Client: The target is a flavin oxidoreductase from Actinomycetes: MPSPAHPPIHLTAAERAESLPAETFRSAFRMHPSGVAVVTADLGGRPVAITVSSLASVSAEPPLIVFSVSSKASSSSVLRQADSVVIHMVGSDQLWLARLGATSGVDRFADTSAWTRLATGEPVFTAAPAWVRGKVVSRIEAGEASIFVVHAVSAAVPEGAAEPASAPLVYHSRTWHRLDERSKLA

The starting design is a 94-residue minibinder: GAAGANENSTFDELLEGIRELVGEDTRSSDLKAIALARIVHEKATEKDQKPLIKAVNLLQSVASQGSDDPEIRDQARDAMLLLHDKLETDGFDQ

Where does it sit?

Consultant: Its third and fourth helices lie against the target's helix and loop from Leu95 to Asp111, while its tail reaches strands bearing the target's Thr51, Tyr171 and Trp176. All structures and binding effects here are computed, not measured. Mutated residues are always the binder's, and the partners they touch are the target's.

Client: The first round puts arginine, proline and serine in place of the tail's Asp90, Phe92 and Asp93. The aspartates pair with Arg108 and Arg174, and Phe92 nestles against Tyr171 and Trp176. Is affinity likely to rise or fall?

Consultant: It is predicted to fall sharply, with no reliable bound arrangement. Removing salt bridges and an aromatic ring could explain that, though the mutations can't be judged separately.

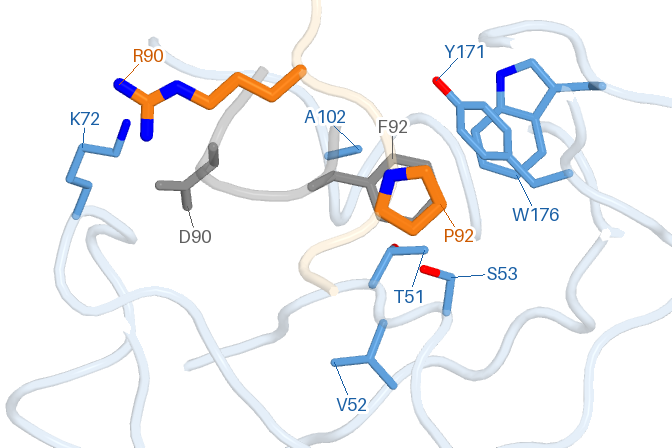
Proline in place of Phe92 and arginine in place of Asp90, near the target's Tyr171 and Trp176, with old side chains gray, new ones orange and target residues blue. Only one of the repeated predictions is pictured each time, with dashes for its possible hydrogen bonds; the text goes by what most predictions agree on, which may be fewer bonds.

Client: What does leucine in place of Ile53, which touches Gly105 from helix 3, mean for engagement?

Consultant: Weaker engagement is predicted. No dependable pose emerges, so contacts can't say why. The start remains the running best.

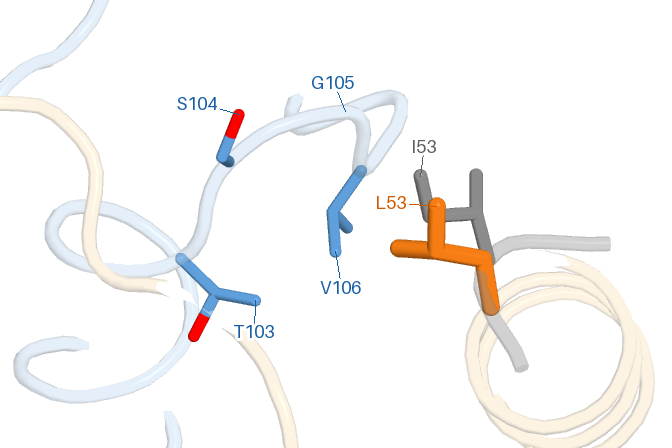
Leucine in place of Ile53, near the target's Gly105 and Val106.

Client: In helix 4, His84 lies against Arg99 and Leu100 and hydrogen-bonds to Thr103. Does phenylalanine in its place favour binding?

Consultant: It greatly favours predicted binding and is carried forward. The ring keeps those neighbours, the Thr103 bond goes, and its backbone bonds to Arg99. This patch probably prefers a nonpolar ring against leucine and the carbon stretch of arginine.

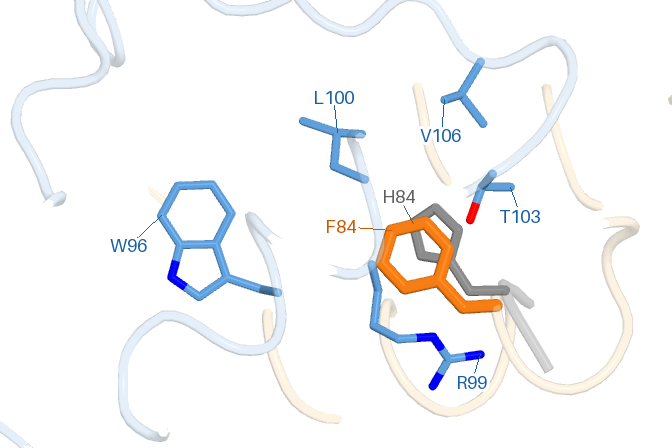
Phenylalanine in place of His84, near the target's Arg99, Leu100 and Thr103.

Client: Suppose glycine goes in place of Ile53, now against Gly105 and Val106, and methionine in place of the tail's Leu87, against Thr103. An upgrade?

Consultant: Yes, a predicted upgrade, and both stay. Gly53 only grazes the target, while Met87 still rests on Thr103. Less crowding or a more adaptable side chain might help, but neither mutation is isolated.

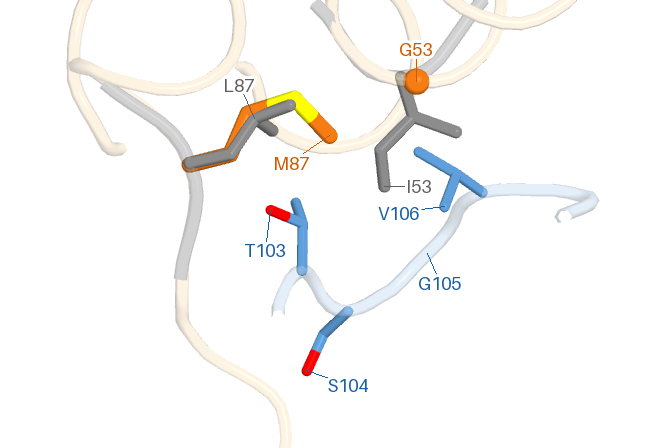
Methionine in place of Leu87 and glycine in place of Ile53, near the target's Thr103 to Val106.

Client: How would binding shift with tyrosine in place of Gln65, which brushes Asp111 and Ser113 from helix 3?

Consultant: It isn't expected to shift, so glutamine stays. Tyrosine merely skims Ala127, suggesting a peripheral position.

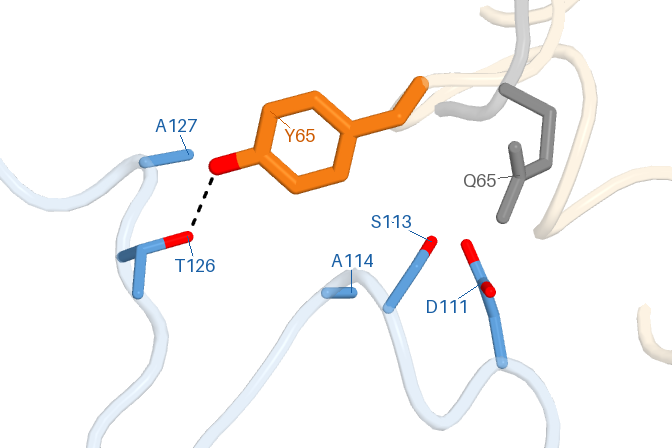
Tyrosine in place of Gln65, near the target's Ser113 and Ala127.

Client: Gln60, in helix 3, touches Leu100 and hydrogen-bonds to Asp107's backbone. Would tryptophan in its place gain or lose affinity?

Consultant: It is predicted to lose affinity and is dropped. The ring reaches widely, to Trp96, Arg108 and Phe125 among others, but the Asp107 bond disappears. Extra contact apparently can't replace that well-placed amide.

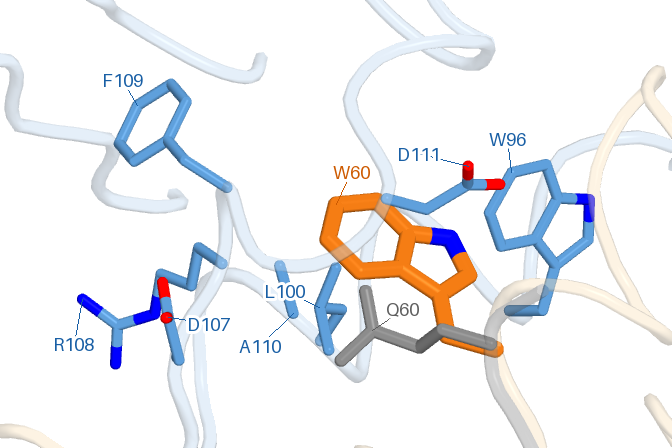
Tryptophan in place of Gln60, near the target's Trp96, Leu100 and Asp107.

Client: What about engagement with histidine in place of Gln65, at the fringe of Asp111 and Ser113?

Consultant: No real change is predicted, and the running best stands. Histidine hydrogen-bonds to Ser113's side chain and backbone, but such bonds may merely replace ones to water.

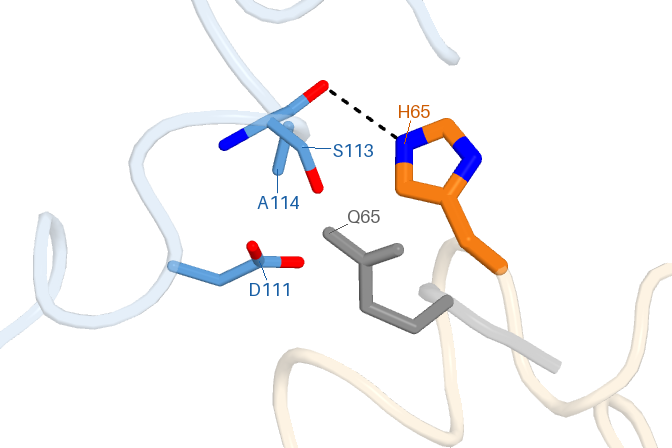
Histidine in place of Gln65, near the target's Asp111 and Ser113.

Client: Take arginine in place of Asn57 and tryptophan in place of Gln60, both bonded to Asp107's backbone, plus tyrosine in place of Leu81, which meets Leu95 and Arg99 from helix 4. Favourable or not?

Consultant: The set strongly disfavours modelled binding and is discarded. Arg57 touches Ala110, Trp60 bonds to Asp111 and Tyr81 to Trp96's backbone. Losing both links to Asp107 plausibly outweighs these.

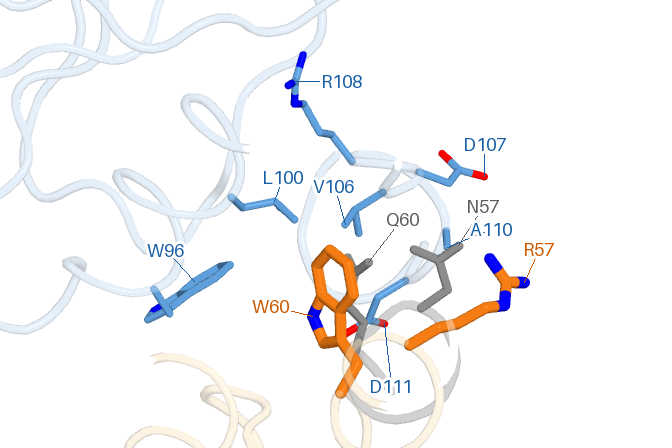
Tryptophan in place of Gln60 and arginine in place of Asn57, near the target's Asp107, Ala110 and Asp111.

Client: Would lysine in place of Gln60, Asp107's partner, with tryptophan in place of Leu81, beside Leu95 and Arg99, be an upgrade?

Consultant: No, a large predicted downgrade, so neither stays. Trp81 keeps those neighbours, and Lys60 forms a salt bridge with Asp111 but releases Asp107. The binder's Val56 also leaves Val106, so helix 3 may sit less snugly.

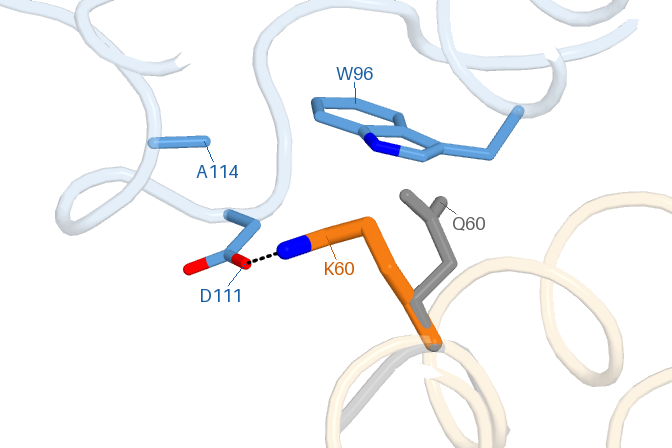
Lysine in place of Gln60, with the old binder laid onto the new pose, near the target's Trp96 and Asp111.

Client: This round has isoleucine in place of helix 4's Arg77, against Trp96. In the tail, aspartate replaces Glu88, backbone-bonded to Ser104, and methionine replaces Gln94, which grazes Arg26 and Ser53. How would binding shift?

Consultant: Computed binding holds level, and none is kept. Ile77 still meets Trp96, Asp88 retains the backbone bond, and Met94 hardly engages. Preserving the existing contacts probably explains it.

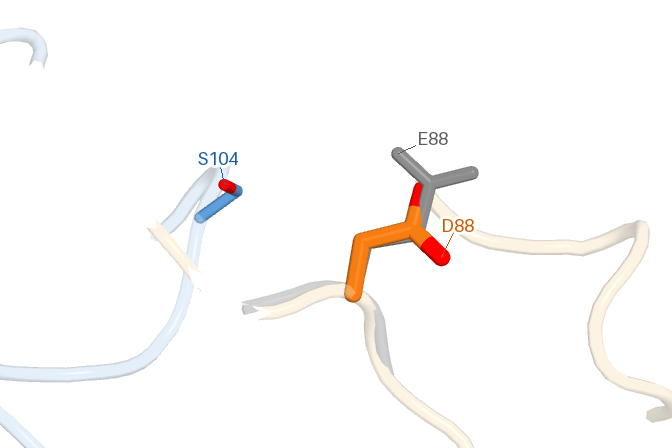
Aspartate in place of Glu88, beside the target's Ser104.

Client: Is affinity gained or lost with aspartate in place of Asn57, bonded to Asp107, and histidine in place of Arg77, against Trp96?

Consultant: Likely neither; predicted affinity holds, as does the running best. Both contacts survive, with aspartate presumably fitting because it shares asparagine's shape.

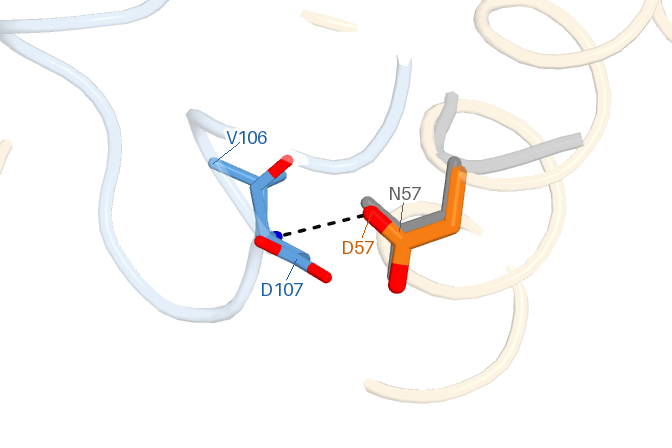
Aspartate in place of Asn57, near the target's Val106 and Asp107.

Client: Consider alanine in place of Gly53, which skims Gly105 and Val106, valine in place of Ser61, which skims Asp111, and lysine in place of Ser67, a loop residue without a steady partner. What happens to engagement?

Consultant: Stronger engagement is predicted, and all three carry forward. Lys67 reaches Ser113, Ala53 remains marginal, and Val61 has no lasting contact. The binder's Gln60 also settles against Ala110 and Asp111. Lysine's reach or alanine's preference for helices may contribute, but the credit can't be divided.

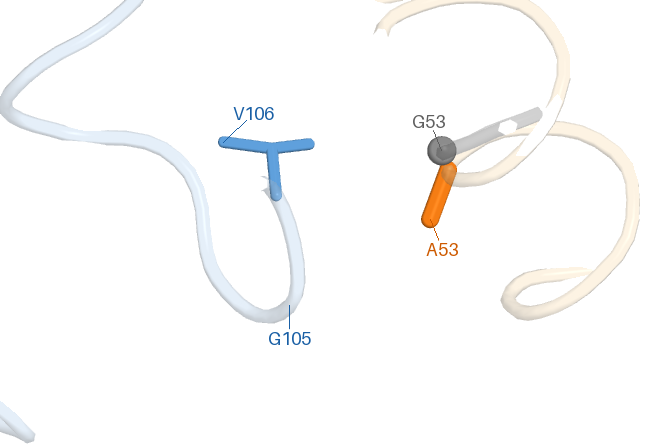
Alanine in place of Gly53, near the target's Gly105 and Val106.

Client: In the tail, does glutamate in place of Thr89, backbone-bonded to Ser104, with aspartate in place of Gly91, just brushing Ser70, favour binding?

Consultant: The prediction is neutral, so neither is adopted. Asp91 rests on Ser70, and Glu89 keeps the bond, probably because it uses the main chain.

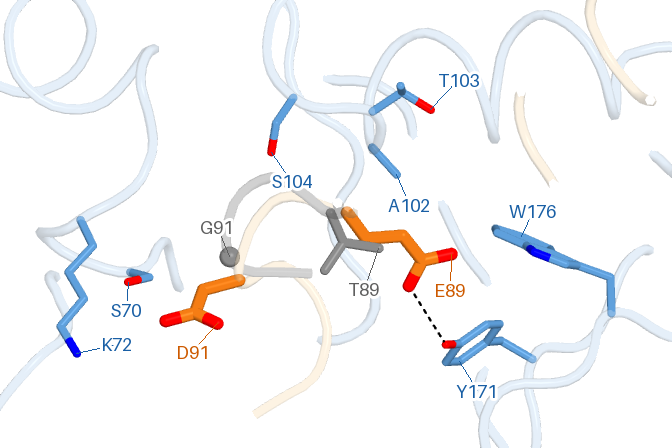
Glutamate in place of Thr89 and aspartate in place of Gly91, near the target's Ser70 and Ser104.

Client: Suppose aspartate goes in place of Glu88, on Ser104, and tyrosine in place of Phe92, among Thr51, Ala102, Tyr171 and Trp176. An upgrade?

Consultant: More of a wash, as modelled, and the running best stands. Those contacts persist, and Tyr92's backbone bonds to Thr51 and Ser53. The pocket seems to accept either ring.

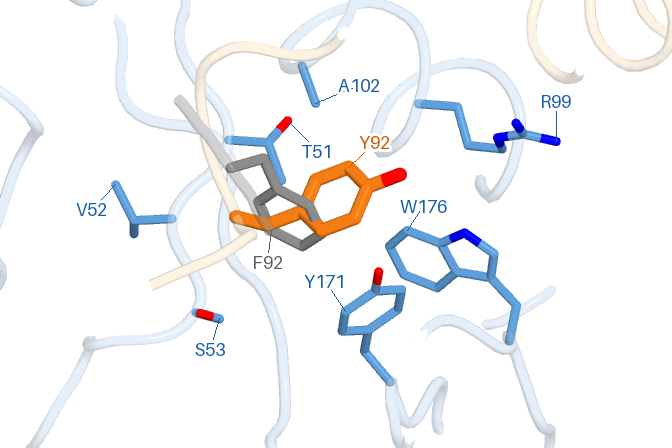
Tyrosine in place of Phe92, near the target's Thr51, Tyr171 and Trp176.

Client: How would binding shift with histidine in place of Lys67, against Ser113, and tyrosine in place of Glu88, bonded to Ser104?

Consultant: It is expected to weaken, so both are dropped. Tyr88 keeps the backbone bond, but His67 lacks a steady partner, and the binder's Gln60 leaves Ala110 and Asp111. Lost reach may matter, though tyrosine could share the blame.

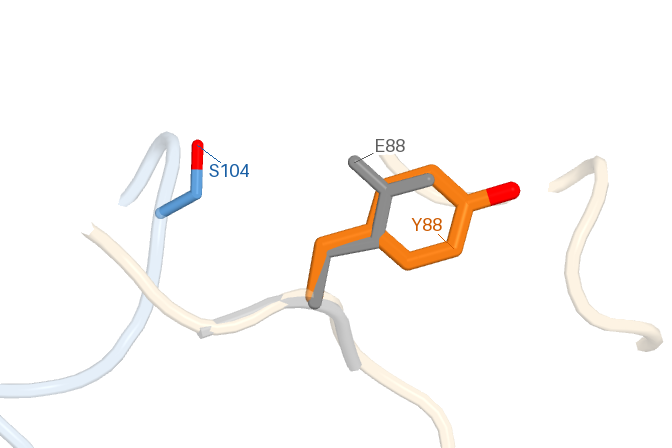
Tyrosine in place of Glu88, beside the target's Ser104.

Client: Take glutamate in place of Asn57, on Asp107, phenylalanine in place of Leu81, on Leu95, Trp96 and Arg99, and serine in place of Glu88, on Ser104. Gain or loss?

Consultant: A predicted loss of affinity, so none stays. Those partners remain, but position 81 loses its backbone bond to Arg99, and the binder's Gln60 slips off Ala110 and Asp111. The larger side chains may nudge the helices.

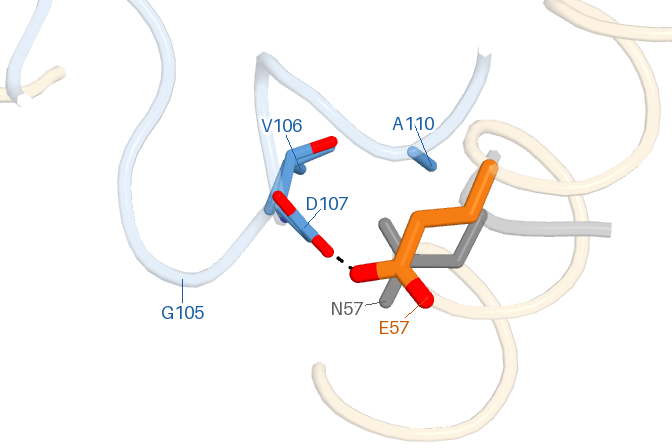
Glutamate in place of Asn57, near the target's Asp107 and Ala110.

Client: Which design ranks highest overall?

Consultant: The one carrying Ala53, Val61, Lys67, Phe84 and Met87, predicted to bind far better than the start: GAAGANENSTFDELLEGIRELVGEDTRSSDLKAIALARIVHEKATEKDQKPLAKAVNLLQVVASQGKDDPEIRDQARDAMLLLFDKMETDGFDQ

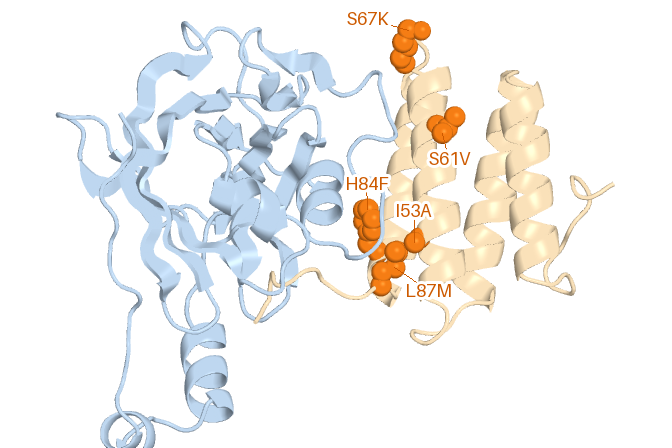
The final complex, with the target pale blue, the binder pale orange and side chains that differ from the start as orange spheres.

Client: What does this target want from a binder?

Consultant: The predictions most clearly favour a nonpolar ring at binder position 84, against the target's Arg99, Leu100 and Thr103. They favour glutamine at 60 and asparagine or aspartate at 57, both bonding to the target's Asp107 backbone. In the tail, they support an aromatic ring at 92 flanked by Asp90 and Asp93.

A small residue at 53, Val61, Lys67, Met87 and keeping Leu81 are supported only by grouped mutations, while positions 65, 77, 89 and 91 look tolerant. The predictions argue against leucine at 53, stripping the tail's ring and aspartates together, and trading the hydrogen bonds to Asp107 for bulk or a new salt bridge.